Q: What surface does this 80-residue minibinder cover on UPF0102 protein A2675_02580, from the Patescibacteria group?

Target: MALTKKQEIGALGEDIACKYLKNKGFVIVERNFWRKWGEIDIIAQKGGIIHFFEVKTLSRENLGSVTRENDGFLPEENIHPKKIERMLRAVQSYLALVEGDEVEWQCDAVAVWVDVSKKKAMVRMIEHIA

Starting binder: MLSKKERLKKELKKILDKAKKEGIPIIIIVDYDGETDFFYDPDFDPDDLEPIDENIEEIKIFAYDANDNLLKEKIVYKKQ

Structure prediction before any mutation:
Amino acid sequence: MALTKKQEIGALGEDIACKYLKNKGFVIVERNFWRKWGEIDIIAQKGGIIHFFEVKTLSRENLGSVTRENDGFLPEENIHPKKIERMLRAVQSYLALVEGDEVEWQCDAVAVWVDVSKKKAMVRMIEHIA
Amino acid sequence: MLSKKERLKKELKKILDKAKKEGIPIIIIVDYDGETDFFYDPDFDPDDLEPIDENIEEIKIFAYDANDNLLKEKIVYKKQ
Repeated sequence: MALTKKQEIGALGEDIACKYLKNKGFVIVERNFWRKWGEIDIIAQKGGIIHFFEVKTLSRENLGSVTRENDGFLPEENIHPKKIERMLRAVQSYLALVEGDEVEWQCDAVAVWVDVSKKKAMVRMIEHIA
Repeated sequence: MLSKKERLKKELKKILDKAKKEGIPIIIIVDYDGETDFFYDPDFDPDDLEPIDENIEEIKIFAYDANDNLLKEKIVYKKQ
């Protein structure tokens, strides 16, 4: 089955996020951890901390309009509360699986702005989304 | 004295020219004080680089092949 354009951009964004995280010293533990009640796009670890990442991919014709002074999302770019709620449910499932007492963890986002025509992307980590 | 953009442009040209000569696909990552740009077009024109914020104090460039092997890592600008 062929992917839609939105699905193709999302898949590209997730691949970019993984490369970004590896470049930042993260070890990718798992991608697309799924349960009926929730999902996590990327699970990674760095410095003894488990990071649960939501990847938000946005298609932009001109990356110059994404100012580096704004560290957050525009209002229309925000991660929906339902998505965060589902993520947290999946996090609890994951933590139960690894049986880690006192495991240090946090939930973050990787924002990926993709200019498809110029084959460029800008990537930003946004810590503590939950 | 070369600006931050001119330093980055020069290094990008070197990397892209080498990749074309060797016939290998590459992915270029540019890190600006923790903010990151990806260039995944082997035909990217470095003249299309956007202005770099004057407050940026360090620019580092990485080049990877299609198998995620690190080909190059260099600090192209660092404030004294």

A: It covers the target's helical face from L12 to N23 and its strand from K119 to R124, which pairs with the binder's second strand. Structures and binding changes alike are computed, not measured. Each step edits the template, meaning the best binder so far.

Q: Take I to Y at position 27, Y to Q at 40, D to E at 41 and E to D at 50. The old residues touch target K19, L12, K119, K120 and G64. What's this likely to do to binding?

A: Likely diminish it. No reliable complex emerges, so the cause is unclear.

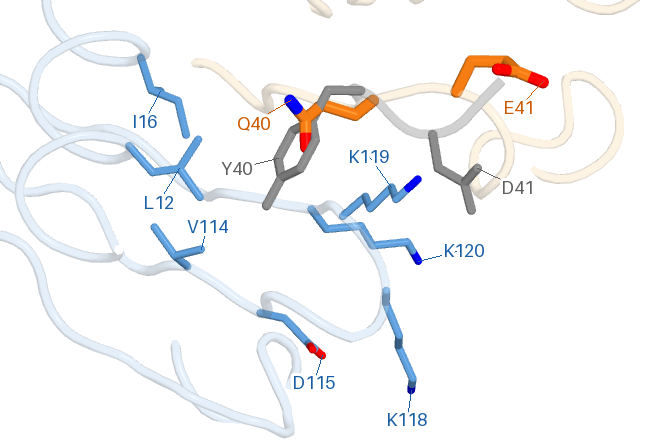
Y to Q at position 40 and D to E at 41 near target L12 and K119, with old side chains gray, new ones orange and target residues blue. Here and below, any dashes link polar atoms that lie close in one sampled model; the text counts only contacts that most of the models share.

Q: Does it bind better with E to D at position 35, Y to K at 40, E to M at 50 and F to Y at 62? The originals contact target R124, L12, K119, K120, G64 and N23.

A: No, it is predicted to be far worse. Its placement is uncertain, though a lysine beside target lysines may be repelled.

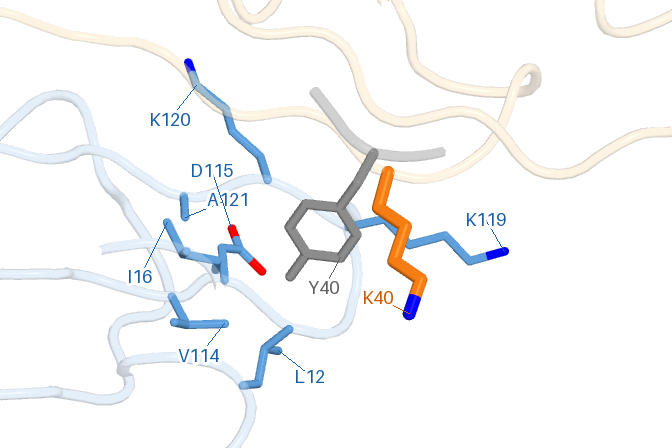
Y to K at position 40, near target L12, K119 and K120.

Q: Binder F39, on the second strand, rests against target K120. Is F to I at position 39 likely to be harmful?

A: No, likely beneficial, and it enters the template. Isoleucine only grazes target K119, so contacts don't explain the gain; its branched shape may suit the strand.

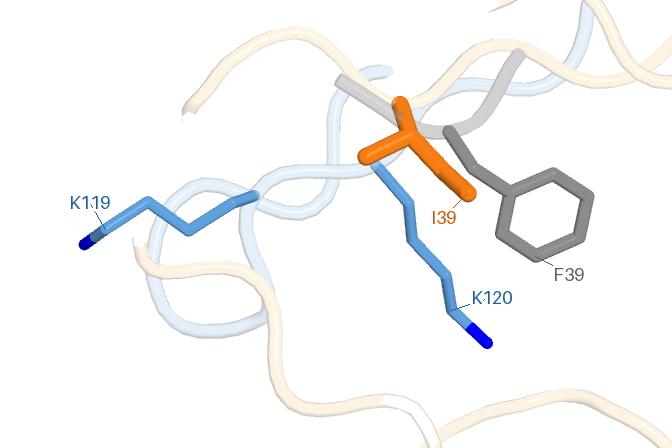
F to I at position 39, near target K119 and K120.

Q: Binder loop residue D41 leans on target K119. How does D to E at position 41 fare?

A: It fares far worse in the prediction. The charge is unchanged, and there is no dependable structure to show why the extra length hurts this template.

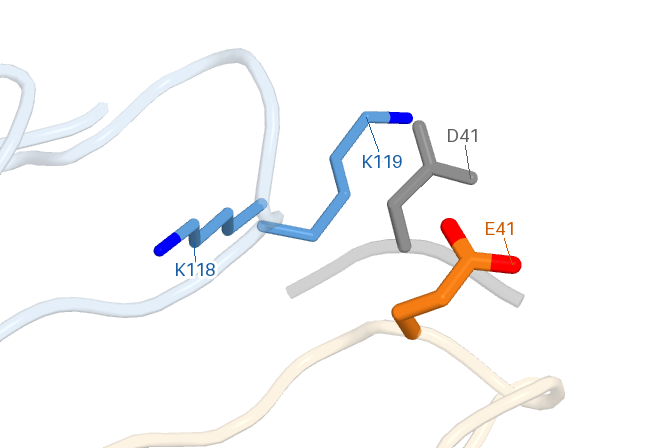
D to E at position 41, near target K118 and K119.

Q: Consider K to R at position 13, I to V at 27, I to F at 39 and A to E at 66. Only 27 and 39 reach the target, at K19 and K119. Tighter or looser?

A: Looser, as modelled. Valine loses target K19, and phenylalanine returns to K120. Undoing the helpful edit at 39 plausibly contributes.

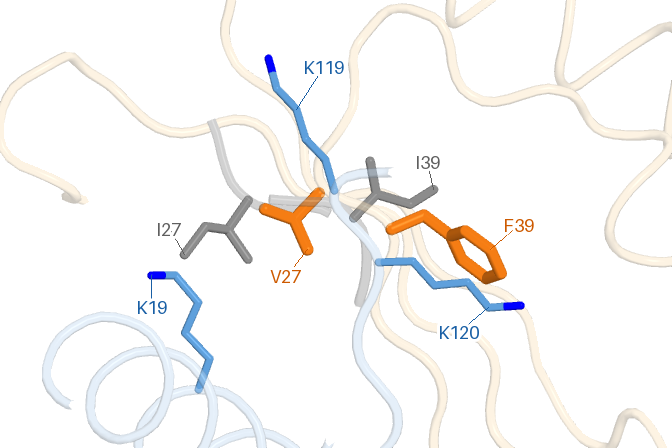
I to F at position 39 and I to V at 27, near target K120 and K19.

Q: Binder Y40 contacts target L12, V114, K119 and K120, while binder D68 forms salt bridges with K19 and K22. What are Y to D at position 40 and D to Q at 68 likely to do?

A: Likely diminish binding greatly. The arrangement is unresolved, but placing charge against hydrophobic residues and removing salt bridges could both hurt.

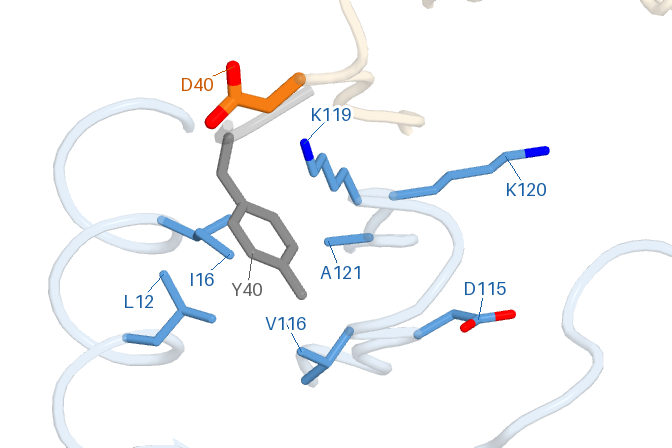
Y to D at position 40, near target L12, I16 and K119.

Q: Is binding better with I to V at position 27, D to V at 37, F to V at 38 and A to K at 66? Position 27 touches target K19, 37 skims A121 and M122, 38 covers I16, K19, Y20 and V123, and 66 has no lasting partner.

A: Yes, predicted better, and all four carry forward. Binder V27 keeps target K19, and V37 skims A121. V38 retains only I16 and its backbone bond to A121. Valines may favor the paired strand, though no edit is isolated.

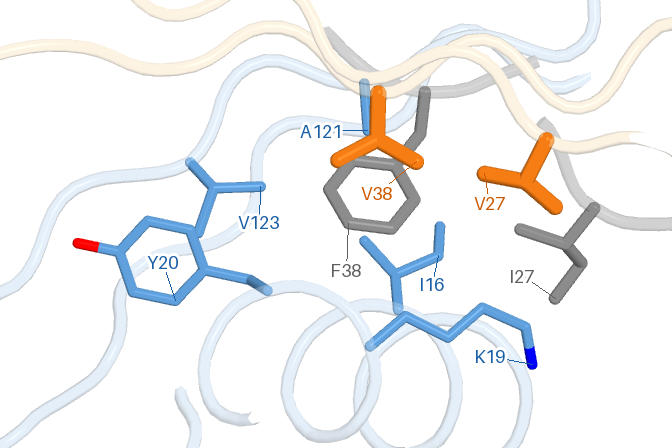
F to V at position 38 and I to V at 27, near target I16 and K19.

Q: Binder D31 bonds with target N23 and K24, and F62 lies against N23. Are D to P at position 31 and F to N at 62 likely harmful?

A: Yes, likely harmful. Proline loses both partners, asparagine hardly reaches target N23, and binder K60 loses its hydrogen bond there. Proline may also distort the first strand.

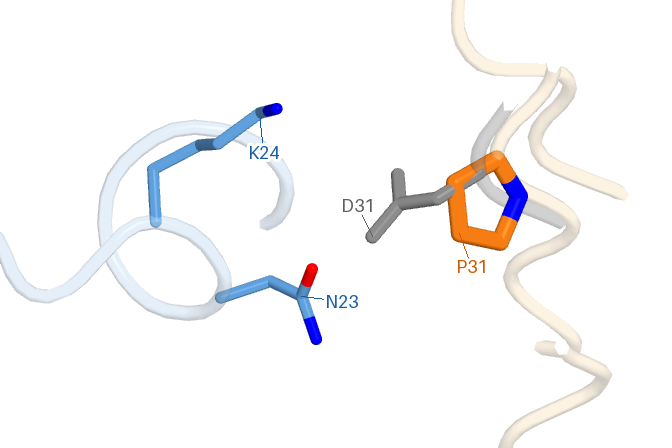
D to P at position 31, near target N23 and K24.

Q: Binder I39 now meets target K120, and D41 has a backbone bond with K119. How do I to F at position 39 and D to E at 41 fare?

A: About equally, by prediction, so the template stays. Phenylalanine keeps target K120, and glutamate forms a salt bridge with K119. The earlier penalty for glutamate apparently depends on its surroundings.

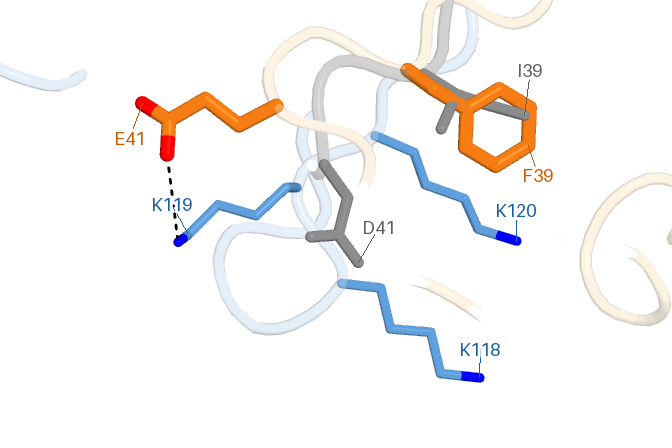
D to E at position 41 and I to F at 39, near target K119 and K120.

Q: Binder V27 touches target K19, and Y40 touches L12, I16, K119 and K120. Tighter or looser with V to I at position 27 and Y to Q at 40?

A: Far looser, as computed. Isoleucine keeps target K19, but glutamine holds only the backbone bond to K119. Losing the ring's packing is the probable cause.

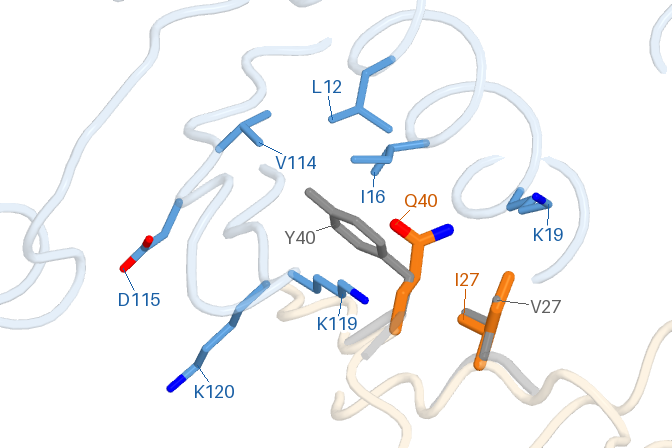
Y to Q at position 40 and V to I at 27, near target L12, I16 and K19.

Q: Take E to I at position 35, V to D at 37, I to E at 39 and F to Y at 62. Binder E35 touches target R68 and pairs with R124's charge; the others meet A121, K120 and N23. What's the likely effect on binding?

A: Likely a large drop, despite new salt bridges to target R68 and K120 and a hydrogen bond to N23. Those may not repay losing the R124 bridge and two strand-favoring residues at 37 and 39.

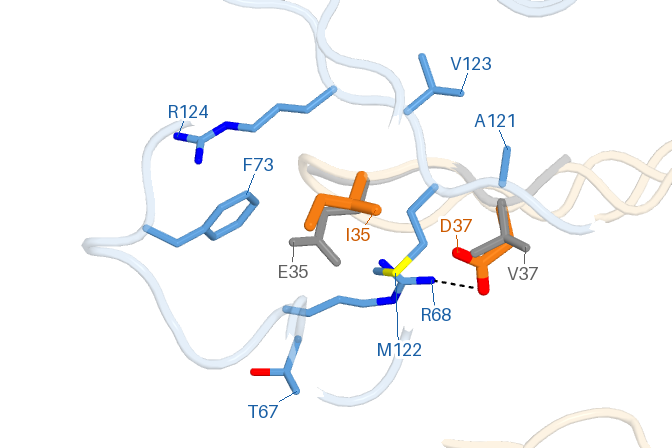
E to I at position 35 and V to D at 37, near target R68, M122 and R124.

Q: Does it bind better with I to R at position 39 and F to V at 62, replacing residues against target K120 and N23?

A: No, predicted about the same, so neither stays. Arginine sits near target K120's like charge and valine loses N23, but a new salt bridge from binder E50 to K120 may compensate.

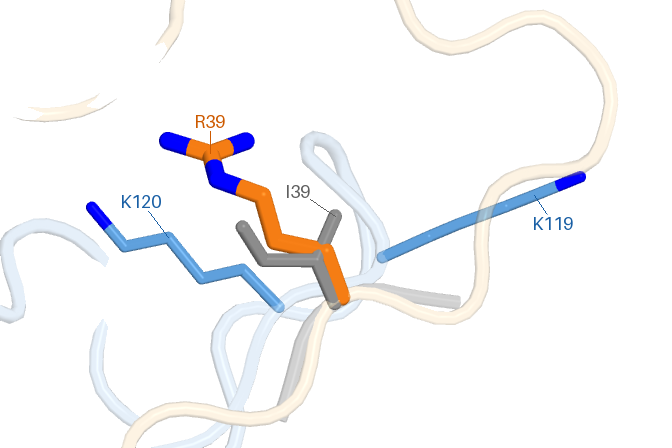
I to R at position 39, near target K119 and K120.

Q: Binder Y40 lies against target L12, I16, K119 and K120, and D41 against K119. Are Y to F at position 40 and D to S at 41 likely harmful?

A: No, likely beneficial, and both join the template. The ring adds target V114, serine stays against K119, and binder F44 reaches K119 and K120. The loop may settle better, and the tyrosine hydroxyl seems dispensable.

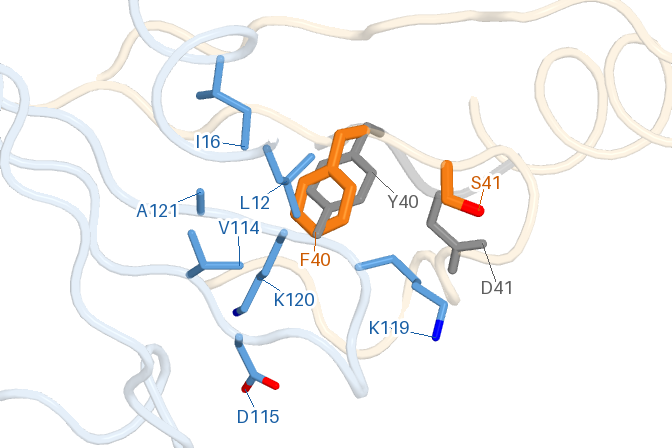
Y to F at position 40 and D to S at 41, near target L12, V114 and K119.

Q: How do D to T at position 31, V to I at 37, F to Y at 40 and D to T at 48 fare? Position 31 bridges to target K24, 37 touches K120, 40 covers the L12 patch, and 48 meets K118 and K120.

A: They fare better in the prediction, and all are kept. Isoleucine lies against target M122, the K24 bridge goes, and 40 and 48 keep their partners. The hydrophobic contact may help, though credit cannot be assigned.

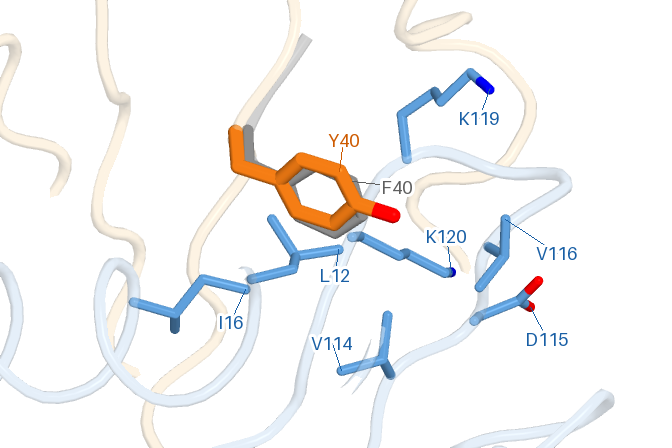
F to Y at position 40, near target L12, I16 and V114.

Q: Binder I37 touches target M122, and S41 touches K119. Tighter or looser with I to V at position 37 and S to E at 41?

A: Looser, as modelled. Valine keeps target M122 and adds K120, and glutamate bridges to K119. However, binder F44 and T48 lose their packing, suggesting a disturbed loop.

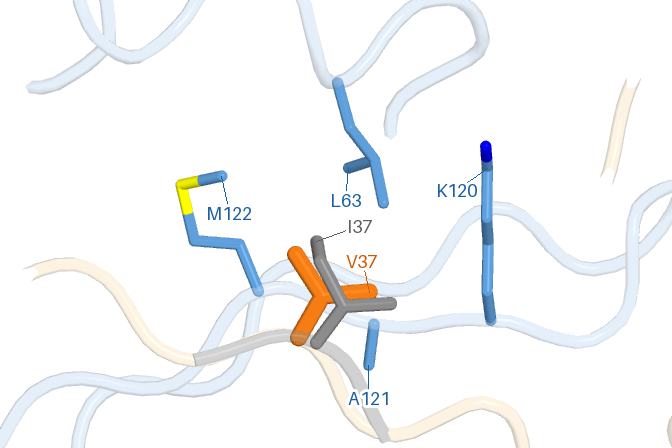
I to V at position 37, near target K120 and M122.

Q: Take T to M at position 36, V to Y at 38, Y to W at 40 and T to W at 48. The old residues cover target Y20, V123, the L12 patch and K118. What's this likely to do to binding?

A: Likely diminish it sharply. No trustworthy complex forms in the prediction; four larger side chains may overcrowd the interface.

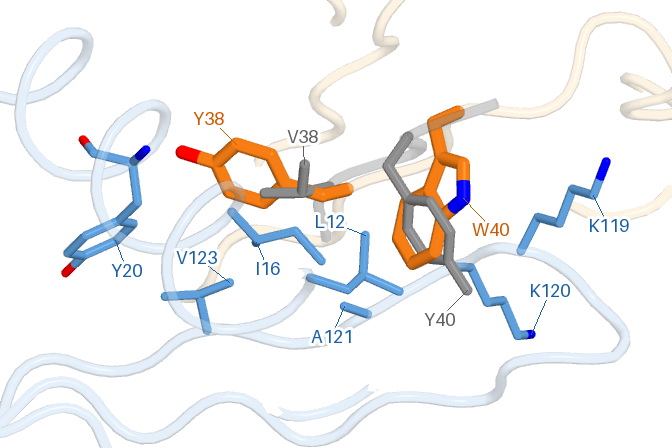
Y to W at position 40 and V to Y at 38, near target L12, I16 and V123.

Q: Which design is best overall?

A: The template from step 14, predicted to bind far better than the start: MLSKKERLKKELKKILDKAKKEGIPIVIIVTYDGETIVIYSPDFDPDTLEPIDENIEEIKIFAYDKNDNLLKEKIVYKKQ

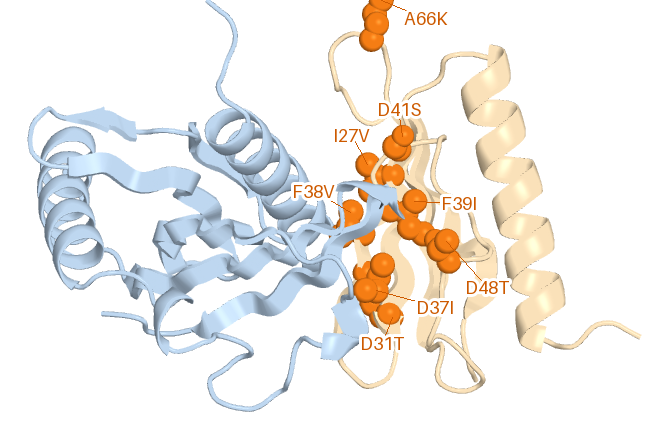
The final complex, with the target pale blue, the binder pale orange and side chains that differ from the start as orange spheres.

Q: What does this target want from a binder?

A: The predictions favor backbone bonds from binder positions 36, 38 and 40 to target V123, A121 and K119, with branched residues (T, I, V, I) along 36 to 39. They favor Y or F at 40 against target L12, I16 and V114, and a small serine at 41, with binder F44 and T48 against nearby target lysines. At the edges, the best design keeps acidic E35 paired with target R68 and R124, and D68 with target K19.

They disfavor designs with Q, K or D at 40, proline at 31, or several bulky replacements together, though these all come from combined edits. Glutamate at 41 is risky, and extra salt bridges alone do not ensure better predicted binding.